# Nanobody substitutions against a DUF3888 domain-containing protein

The target is a DUF3888 domain-containing protein from Paenibacillaceae.

Target sequence: MIYSKWAYGTVFVCTLLFAPQVSAATADLPCQRAILTLLAPEIQAQVGNYYKDKLTETPTFAPFLGGNRLEIESFSSHLDVVVTVIPYVGPHLSVGKDRMTFRIDNTGKVIAESYAHIEDINLPPNWKHIRK

Starting nanobody: QLQLVESGGGLVQPGGSLRLSCEASGFIFEINHDYWYRQAPGKQRELVAFIDNDGSTDYADSVKGRFTISRDNAKNTVYLQMNSLRPEDTAIYYCAKREYSYGDVTQYWGKGTPVTVSS

Predicted starting complex, target first:
């Protein structure tokens, strides 16, 4: 939605807007978002598996938010896809920063190859009970 | 330069009400996740209320039913309506916003506004 401002007390209209200047940041490029969205079930499964013994709730990652990082290396027989995520609980309280690698073969089969927990992110005192 | 400025704090009797405001200036976030935190003397800063980009809200259990967060996007301002105040609500109240970048997240804080609930 675009909106404009007019300084001289007459009009408004249109326009502008930037707004959206908004529009699309580089980190939200449509291709990166499409890949993260298609991988979302596999990413969520890996996040859930890592945190199941650590938190009383399963944290979520959001492919449509920023904060994710996607790196792809192409080989003749497959792609290696490295994803960094910042999963969260409740009111978008980040719990950690995690990196995982998927291999995608030329038939489209996705295999999770590794998971690395990079760091914990502290929760406020009234959410600390979520950690086991 | 980003700036978050809270206002509306003060001294109030138990059972009273206050409305806090947080005005953002200096830039516009693409995704607005807005928070109110508070820090009582000698305690860690705790989350009080949250409003997400779509307007969905959540609250700490200690304030549910008494506090309401709201946002006016046209004024870049977030509000916290605090009703039925208790002495244990005495704290410095901070607004906060999150910015998501490539592979990271940063939280920005206001300077805080003191609230004292005392008879």
């Amino acid at each position: 939605m675009i909106y404009s401002k007019w300084a001289y007390g007459t009009v408004f209209v249109c326009t502008l807007l930037f707004a959206p200047q908004v529009s699309a940041a580089t980190a939200d490029l449509p291709c990166q978002r499409a890949i993260l969205t298609l991988l979302a079930p596999e990413i969520q499964a890996q996040v859930g598996n890592y945190y199941k013994d650590k938190l009383t709730e399963t944290p979520t990652f959001a492919p449509f938010l920023g904060g994710n990082r996607l790196e792809i290396e192409s080989f003749s027989s497959h792609l290696d896809v490295v994803v960094t995520v910042i999963p969260y609980v409740g009111p978008h309280l980040s719990v950690g920063k995690d990196r995982m690698t998927f291999r995608i073969d030329n038939t489209g089969k996705v295999i999770a190859e590794s998971y690395a927990h990079i760091e914990d992110i502290n929760l406020p005192p009234n959410w600390k009970h979520i950690r086991k | 330069q980003l700036q978050l400025v809270e206002s509306g704090g003060g001294l109030v009797q138990p059972g009273g009400s206050l409305r806090l405001s947080c005005e953002a200036s200096g830039f516009i976030f693409e995704i607005n996740h807005d928070y109110w935190y508070r820090q009582a003397p000698g305690k860690q800063r705790e989350l009080v209320a949250f409003i997400d980009n779509d307007g969905s809200t959540d609250y700490a259990d200690s304030v549910k039913g008494r506090f309401t967060i709201s946002r006016d996007n046209a004024k870049n301002t977030v509000y916290l309506q605090m009703n039925s105040l208790r002495p244990e609500d005495t704290a410095i109240y901070y607004c906060a916003k999150r910015e998501y970048s490539y592979g990271d997240v940063t939280q920005y804080w206001g300077k805080g506004t003191p609230v004292t609930v005392s008879s």

All structures and effects on binding here are computed predictions, not measurements.

## Trial 1: aspartate 104 to asparagine

The binder's Asp104 (numbered sequentially) sits in CDR3 and grazes target Gly67, Ile86 and Lys97. Asparagine may make the binder less potent than the starting design, which remains the template for the next substitution. The variant has no reliable pose, but the side chains are similar in size, so the lost charge may matter.

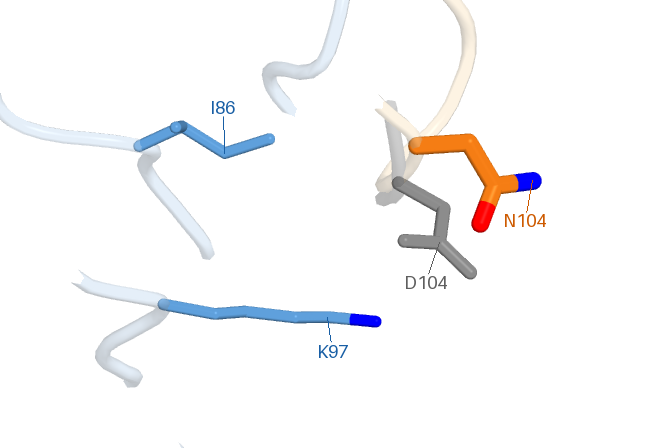
Aspartate 104 (gray) to asparagine (orange), with target Ile86 and Lys97 in blue. The close-ups each come from a single predicted structure, whose polar contacts are dashed; a bond that most other predictions lack is treated as absent in the text.

## Trial 2: isoleucine 31 to valine

In CDR1, Ile31 rests against target Leu65. Valine is predicted to enhance affinity, and this variant becomes the template. Val31 still reaches Leu65 with one carbon fewer, while binder Gly103 loses a backbone hydrogen bond to target Gly67. These contacts don't explain the gain.

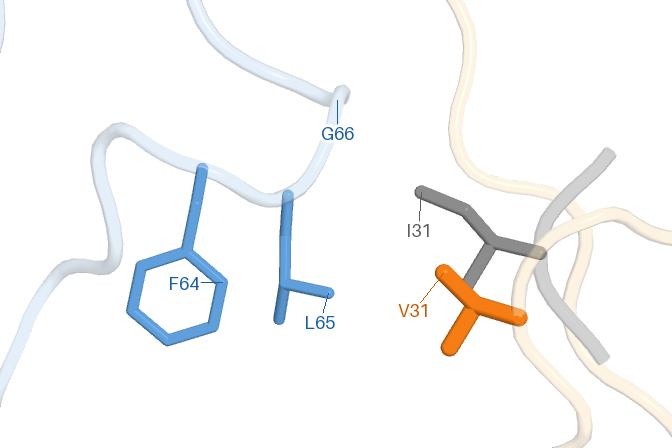
Isoleucine 31 to valine, beside target Phe64, Leu65 and Gly66.

## Trial 3: tyrosine 102 to leucine

Tyr102 in CDR3 lies against target Gln32 and Arg69 and hydrogen-bonds to the backbone of Leu70. With leucine, modelled binding is down against the template. Leu102 touches target Ala25 and Arg69, and binder Gly103 regains its bond to Gly67, but that apparently cannot make up for the ring and hydroxyl.

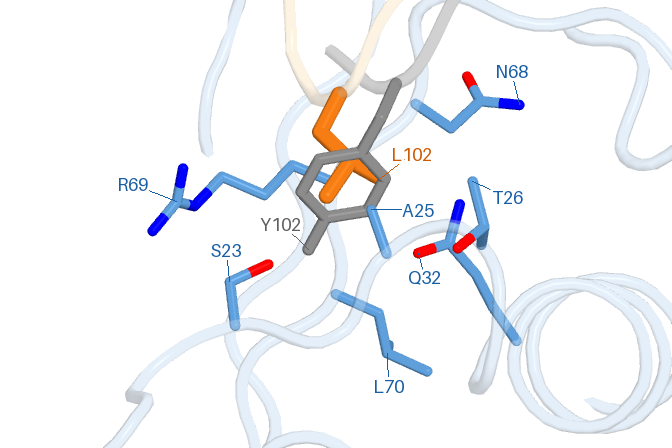
Tyrosine 102 to leucine, with target Ala25, Gln32, Arg69 and Leu70.

## Trial 4: tyrosine 100 to serine

Also in CDR3, Tyr100 covers target Leu65 and Gly66. Serine may leave the binder far less potent than the template. No dependable pose emerges; serine is probably too short to cover this target loop.

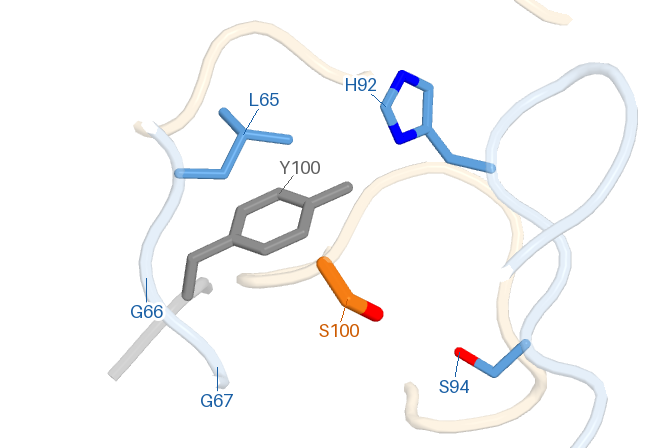
Tyrosine 100 to serine, overlaid on the template's pose, near target Leu65, Gly66 and Gly67.

## Trial 5: phenylalanine 50 to tryptophan

Phe50 in CDR2 sits against target Pro91 and His92. Tryptophan is predicted to reduce affinity sharply compared with the template. The variant's placement is uncertain, though the larger ring may simply not fit against this loop.

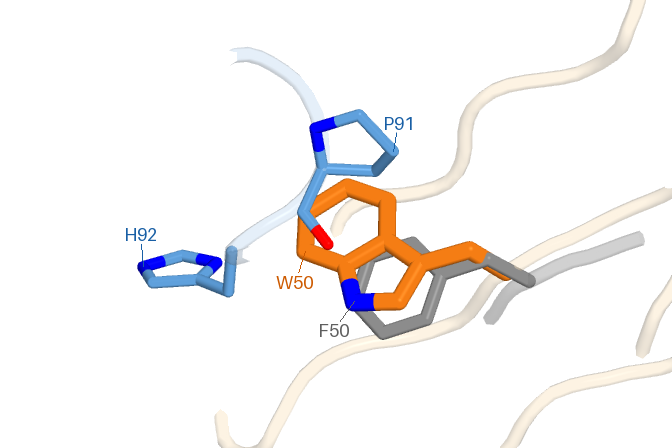
Phenylalanine 50 to tryptophan, facing target Pro91 and His92.

## Trial 6: tyrosine 102 to tryptophan

The template keeps Tyr102, which contacts target Gln32, Arg69 and Leu70. With tryptophan, computed binding is far down. There is no trustworthy pose, but tryptophan and leucine both lack the hydroxyl, suggesting that the hydrogen bond to Leu70 matters.

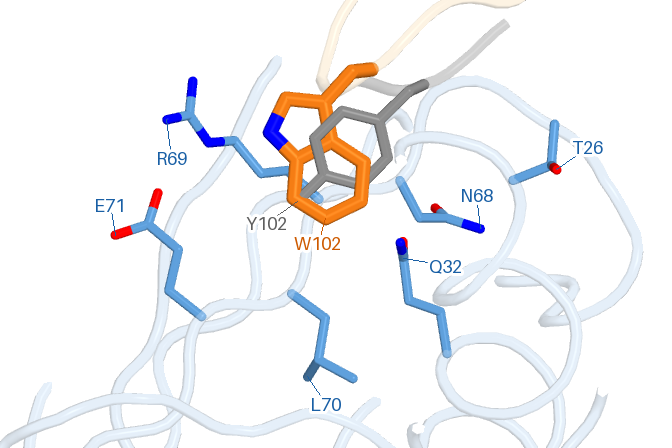
Tyrosine 102 to tryptophan, among target Gln32, Arg69 and Leu70.

## Trial 7: tyrosine 100 to phenylalanine

This substitution removes only the hydroxyl from binder Tyr100, which lies on target Leu65 and Gly66. It may render the binder much less potent than the template. The hydroxyl seems to count, although it has no identified bonding partner and the pose is too uncertain to show why.

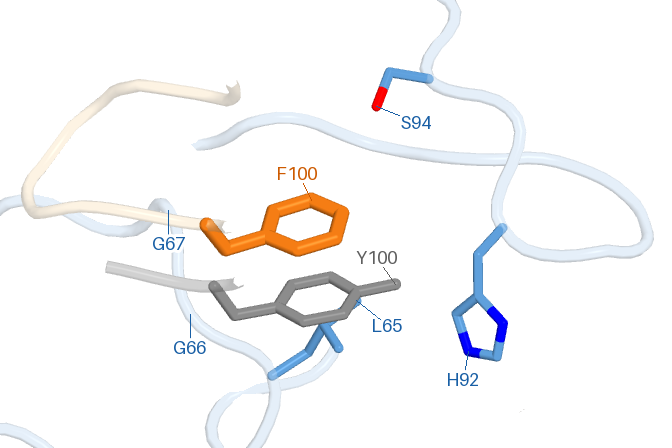
Tyrosine 100 to phenylalanine, with target Leu65, Gly66, His92 and Ser94.

## Trial 8: glycine 103 to tyrosine

Gly103 in CDR3 forms a backbone-to-backbone hydrogen bond with target Asn68. Tyrosine is expected to cut affinity steeply relative to the template. The binder cannot be placed with confidence. Where two backbones approach this closely, there is likely little room for a ring.

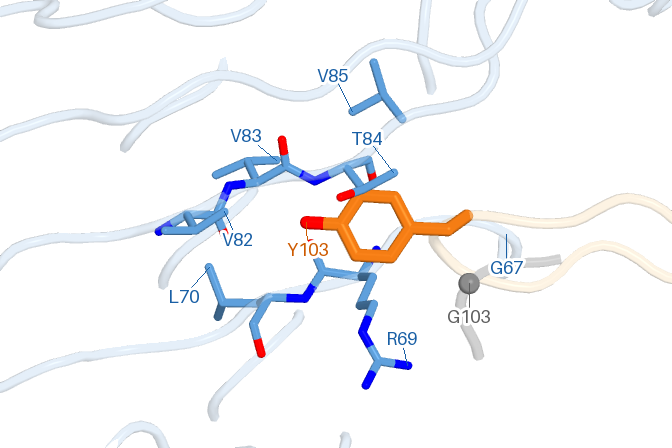
Glycine 103 to tyrosine, overlaid on the template's pose, near target Gly67, Arg69 and Leu70.

## Trial 9: aspartate 104 to alanine

Binder Asp104 now only brushes target Gly67 and Ile86. With alanine, predicted binding falls far below the template's. No clear pose results. Such light contacts hardly explain the drop, so the carboxylate may help organize CDR3.

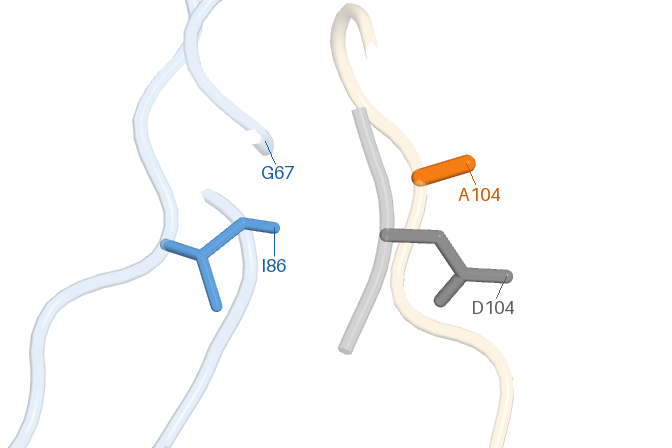
Aspartate 104 to alanine, next to target Gly67 and Ile86.

## Trial 10: tyrosine 35 to histidine

Tyr35 in CDR1 hydrogen-bonds to the target backbone at Pro91 and His92. Histidine may make the binder far less potent than the template. Its contacts are unresolved; histidine can form hydrogen bonds, but probably lacks the reach for these.

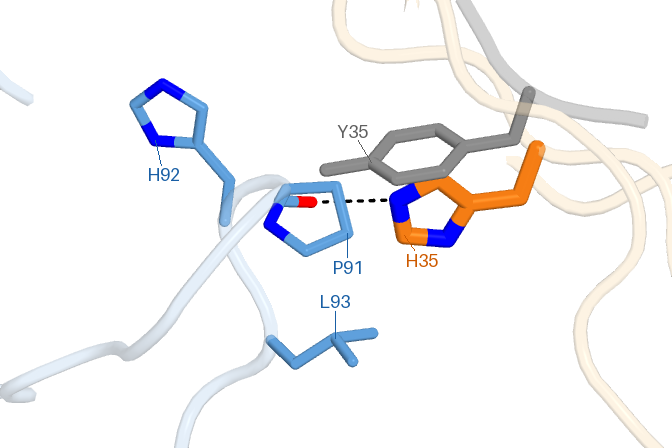
Tyrosine 35 to histidine, with target Pro91, His92 and Leu93.

## Trial 11: aspartate 58 to tryptophan

Asp58 in CDR2 makes only glancing contact with target Pro91 and Trp127. Tryptophan is predicted to raise affinity and joins Val31 in the template.

Trp58 packs against both target residues, and its broad ring plausibly suits these largely nonpolar surfaces better than a small, charged group. Elsewhere, binder Leu47 loses contact with Trp127, and binder Asp104 gains a backbone hydrogen bond with target Gly67.

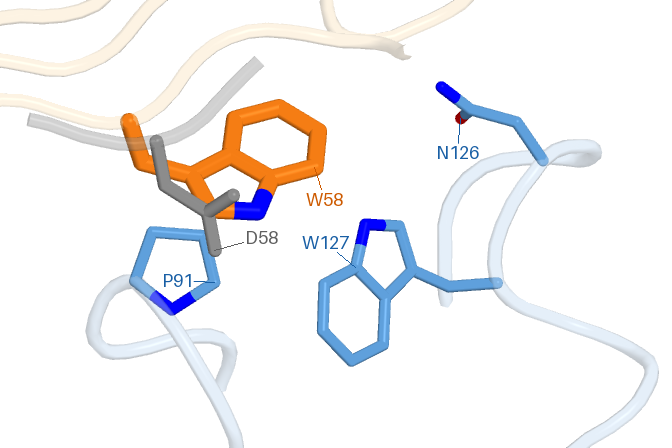
Aspartate 58 to tryptophan, beside target Pro91, Asn126 and Trp127.

## Trial 12: glycine 103 to valine

In this template, Gly103 bonds through its backbone to target Asn68 and Lys97. With valine, modelled binding is down. Val103 loses both bonds and only skims target Gly67, Asn68 and Arg69. Binder Tyr102 trades target Arg69 and Leu70 for contact with Leu29 and a hydrogen bond to Gln32, while binder Glu46 leaves target Pro125. The branched side chain seems to dislodge the CDR3 tip.

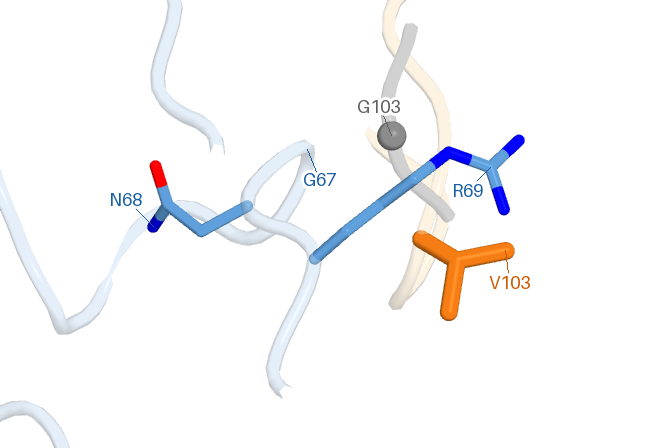
Glycine 103 to valine, with the old binder overlaid on the new pose, near target Gly67, Asn68 and Arg69.

## Trial 13: tyrosine 35 to isoleucine

Binder Tyr35 still bonds to the backbone of target Pro91 and His92. Isoleucine may leave the binder much less potent than the template. It yields no convincing pose, plausibly because a hydrocarbon side chain cannot supply those bonds.

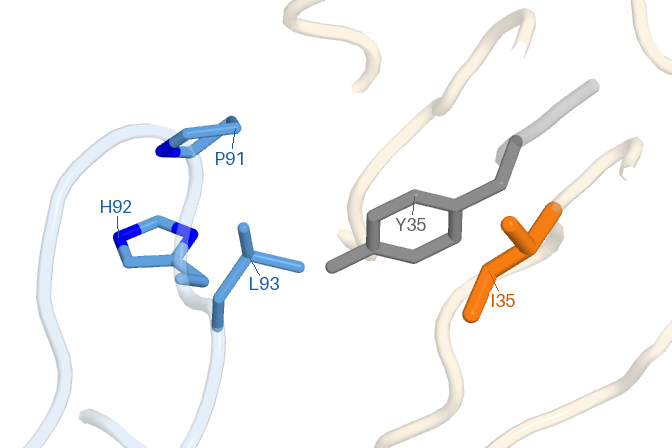
Tyrosine 35 to isoleucine, facing target Pro91, His92 and Leu93.

## Trial 14: tyrosine 100 to phenylalanine, with Trp58 present

In the current template, Tyr100 rests on target Gly66. Phenylalanine is predicted to reduce affinity, though less severely than in trial 7. Phe100 touches target Gly66 and Gly67, binder Arg98 picks up target Leu93, and binder Gly103 bonds to Gly67, while binder Glu46 loses target Pro125. The added contacts evidently don't compensate, and the hydroxyl's role stays unexplained.

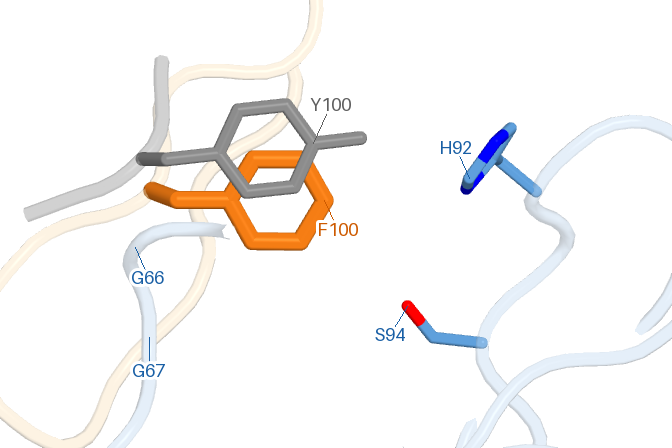
Tyrosine 100 to phenylalanine, near target Gly66, Gly67, His92 and Ser94.

## Trial 15: arginine 98 to lysine

Arg98 in CDR3 hydrogen-bonds to target Ser94 and the backbone of His92. With lysine, computed binding is up, and the substitution enters the template. Lys98 keeps the same charge and partners, so the contacts offer no explanation; perhaps its smaller tip fits more easily.

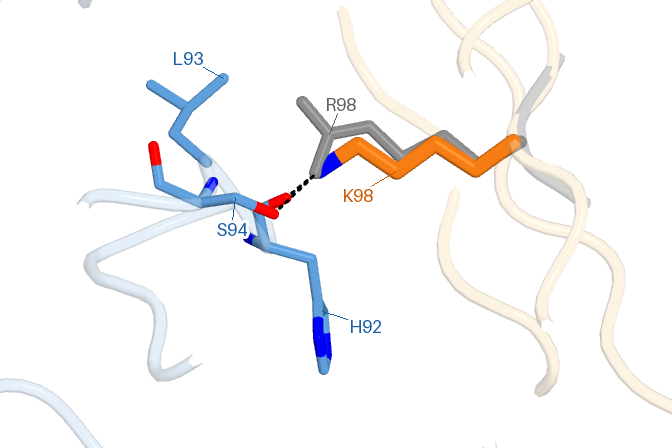
Arginine 98 to lysine, with target His92, Leu93 and Ser94.

## Trial 16: aspartate 104 to histidine

Binder Asp104 now shares a backbone hydrogen bond with target Gly67. Histidine may render the binder far less potent than the template. His104 loses that bond and merely grazes target Gly67 and Ile86. Together with asparagine and alanine, this suggests that aspartate supports the loop's shape.

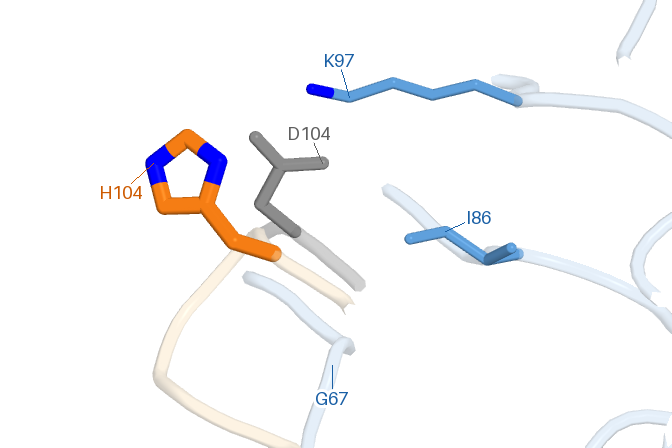
Aspartate 104 to histidine, beside target Gly67, Ile86 and Lys97.

## Trial 17: tyrosine 35 to proline

The template's Tyr35 retains its bonds to target Pro91 and His92. Proline is predicted to reduce affinity greatly. Pro35 makes no consistent target contact, probably because it is short and has no hydrogen bond donor. Binder Asp52 gains a bond to target His92, and binder Tyr100 and Gly103 engage target Gly67, apparently without offsetting the loss.

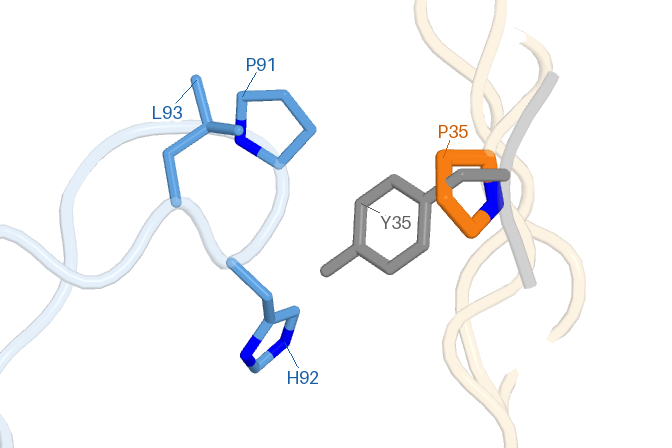
Tyrosine 35 to proline, near target Pro91, His92 and Leu93.

## The final design and what this target wants

The best design in the series combines isoleucine 31 to valine, aspartate 58 to tryptophan and arginine 98 to lysine. It is predicted to bind far better than the start, with moderate confidence in the modelled interface.

Final sequence: QLQLVESGGGLVQPGGSLRLSCEASGFIFEVNHDYWYRQAPGKQRELVAFIDNDGSTWYADSVKGRFTISRDNAKNTVYLQMNSLRPEDTAIYYCAKKEYSYGDVTQYWGKGTPVTVSS

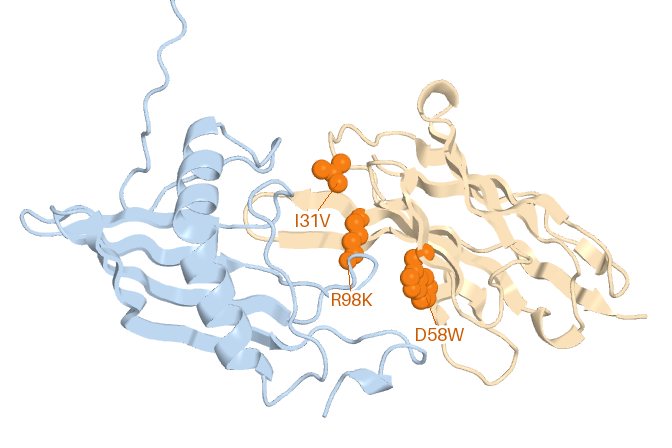
The final complex, with the target pale blue, the binder pale orange and its Val31, Trp58 and Lys98 side chains as orange spheres.

Around the target's Pro91 to Ser94 loop, the predictions favor tyrosine at binder position 35 for backbone hydrogen bonds, phenylalanine over tryptophan at 50, and lysine over arginine at 98. Tryptophan at 58 bridges target Pro91 and Trp127. Framework residues Tyr37, Gln44, Glu46 and Leu47 meet the target's Pro124 to Lys128 stretch, but are untested here.

Along target Leu65 to Leu70, the predictions favor valine at binder position 31 and an intact CDR3 tip: tyrosines at 100 and 102, glycine at 103 for close backbone pairing, and aspartate at 104. They argue against removing the hydroxyls at 35, 100 or 102, adding bulk at 50 or 103, or treating Asp104 as dispensable because it touches so little.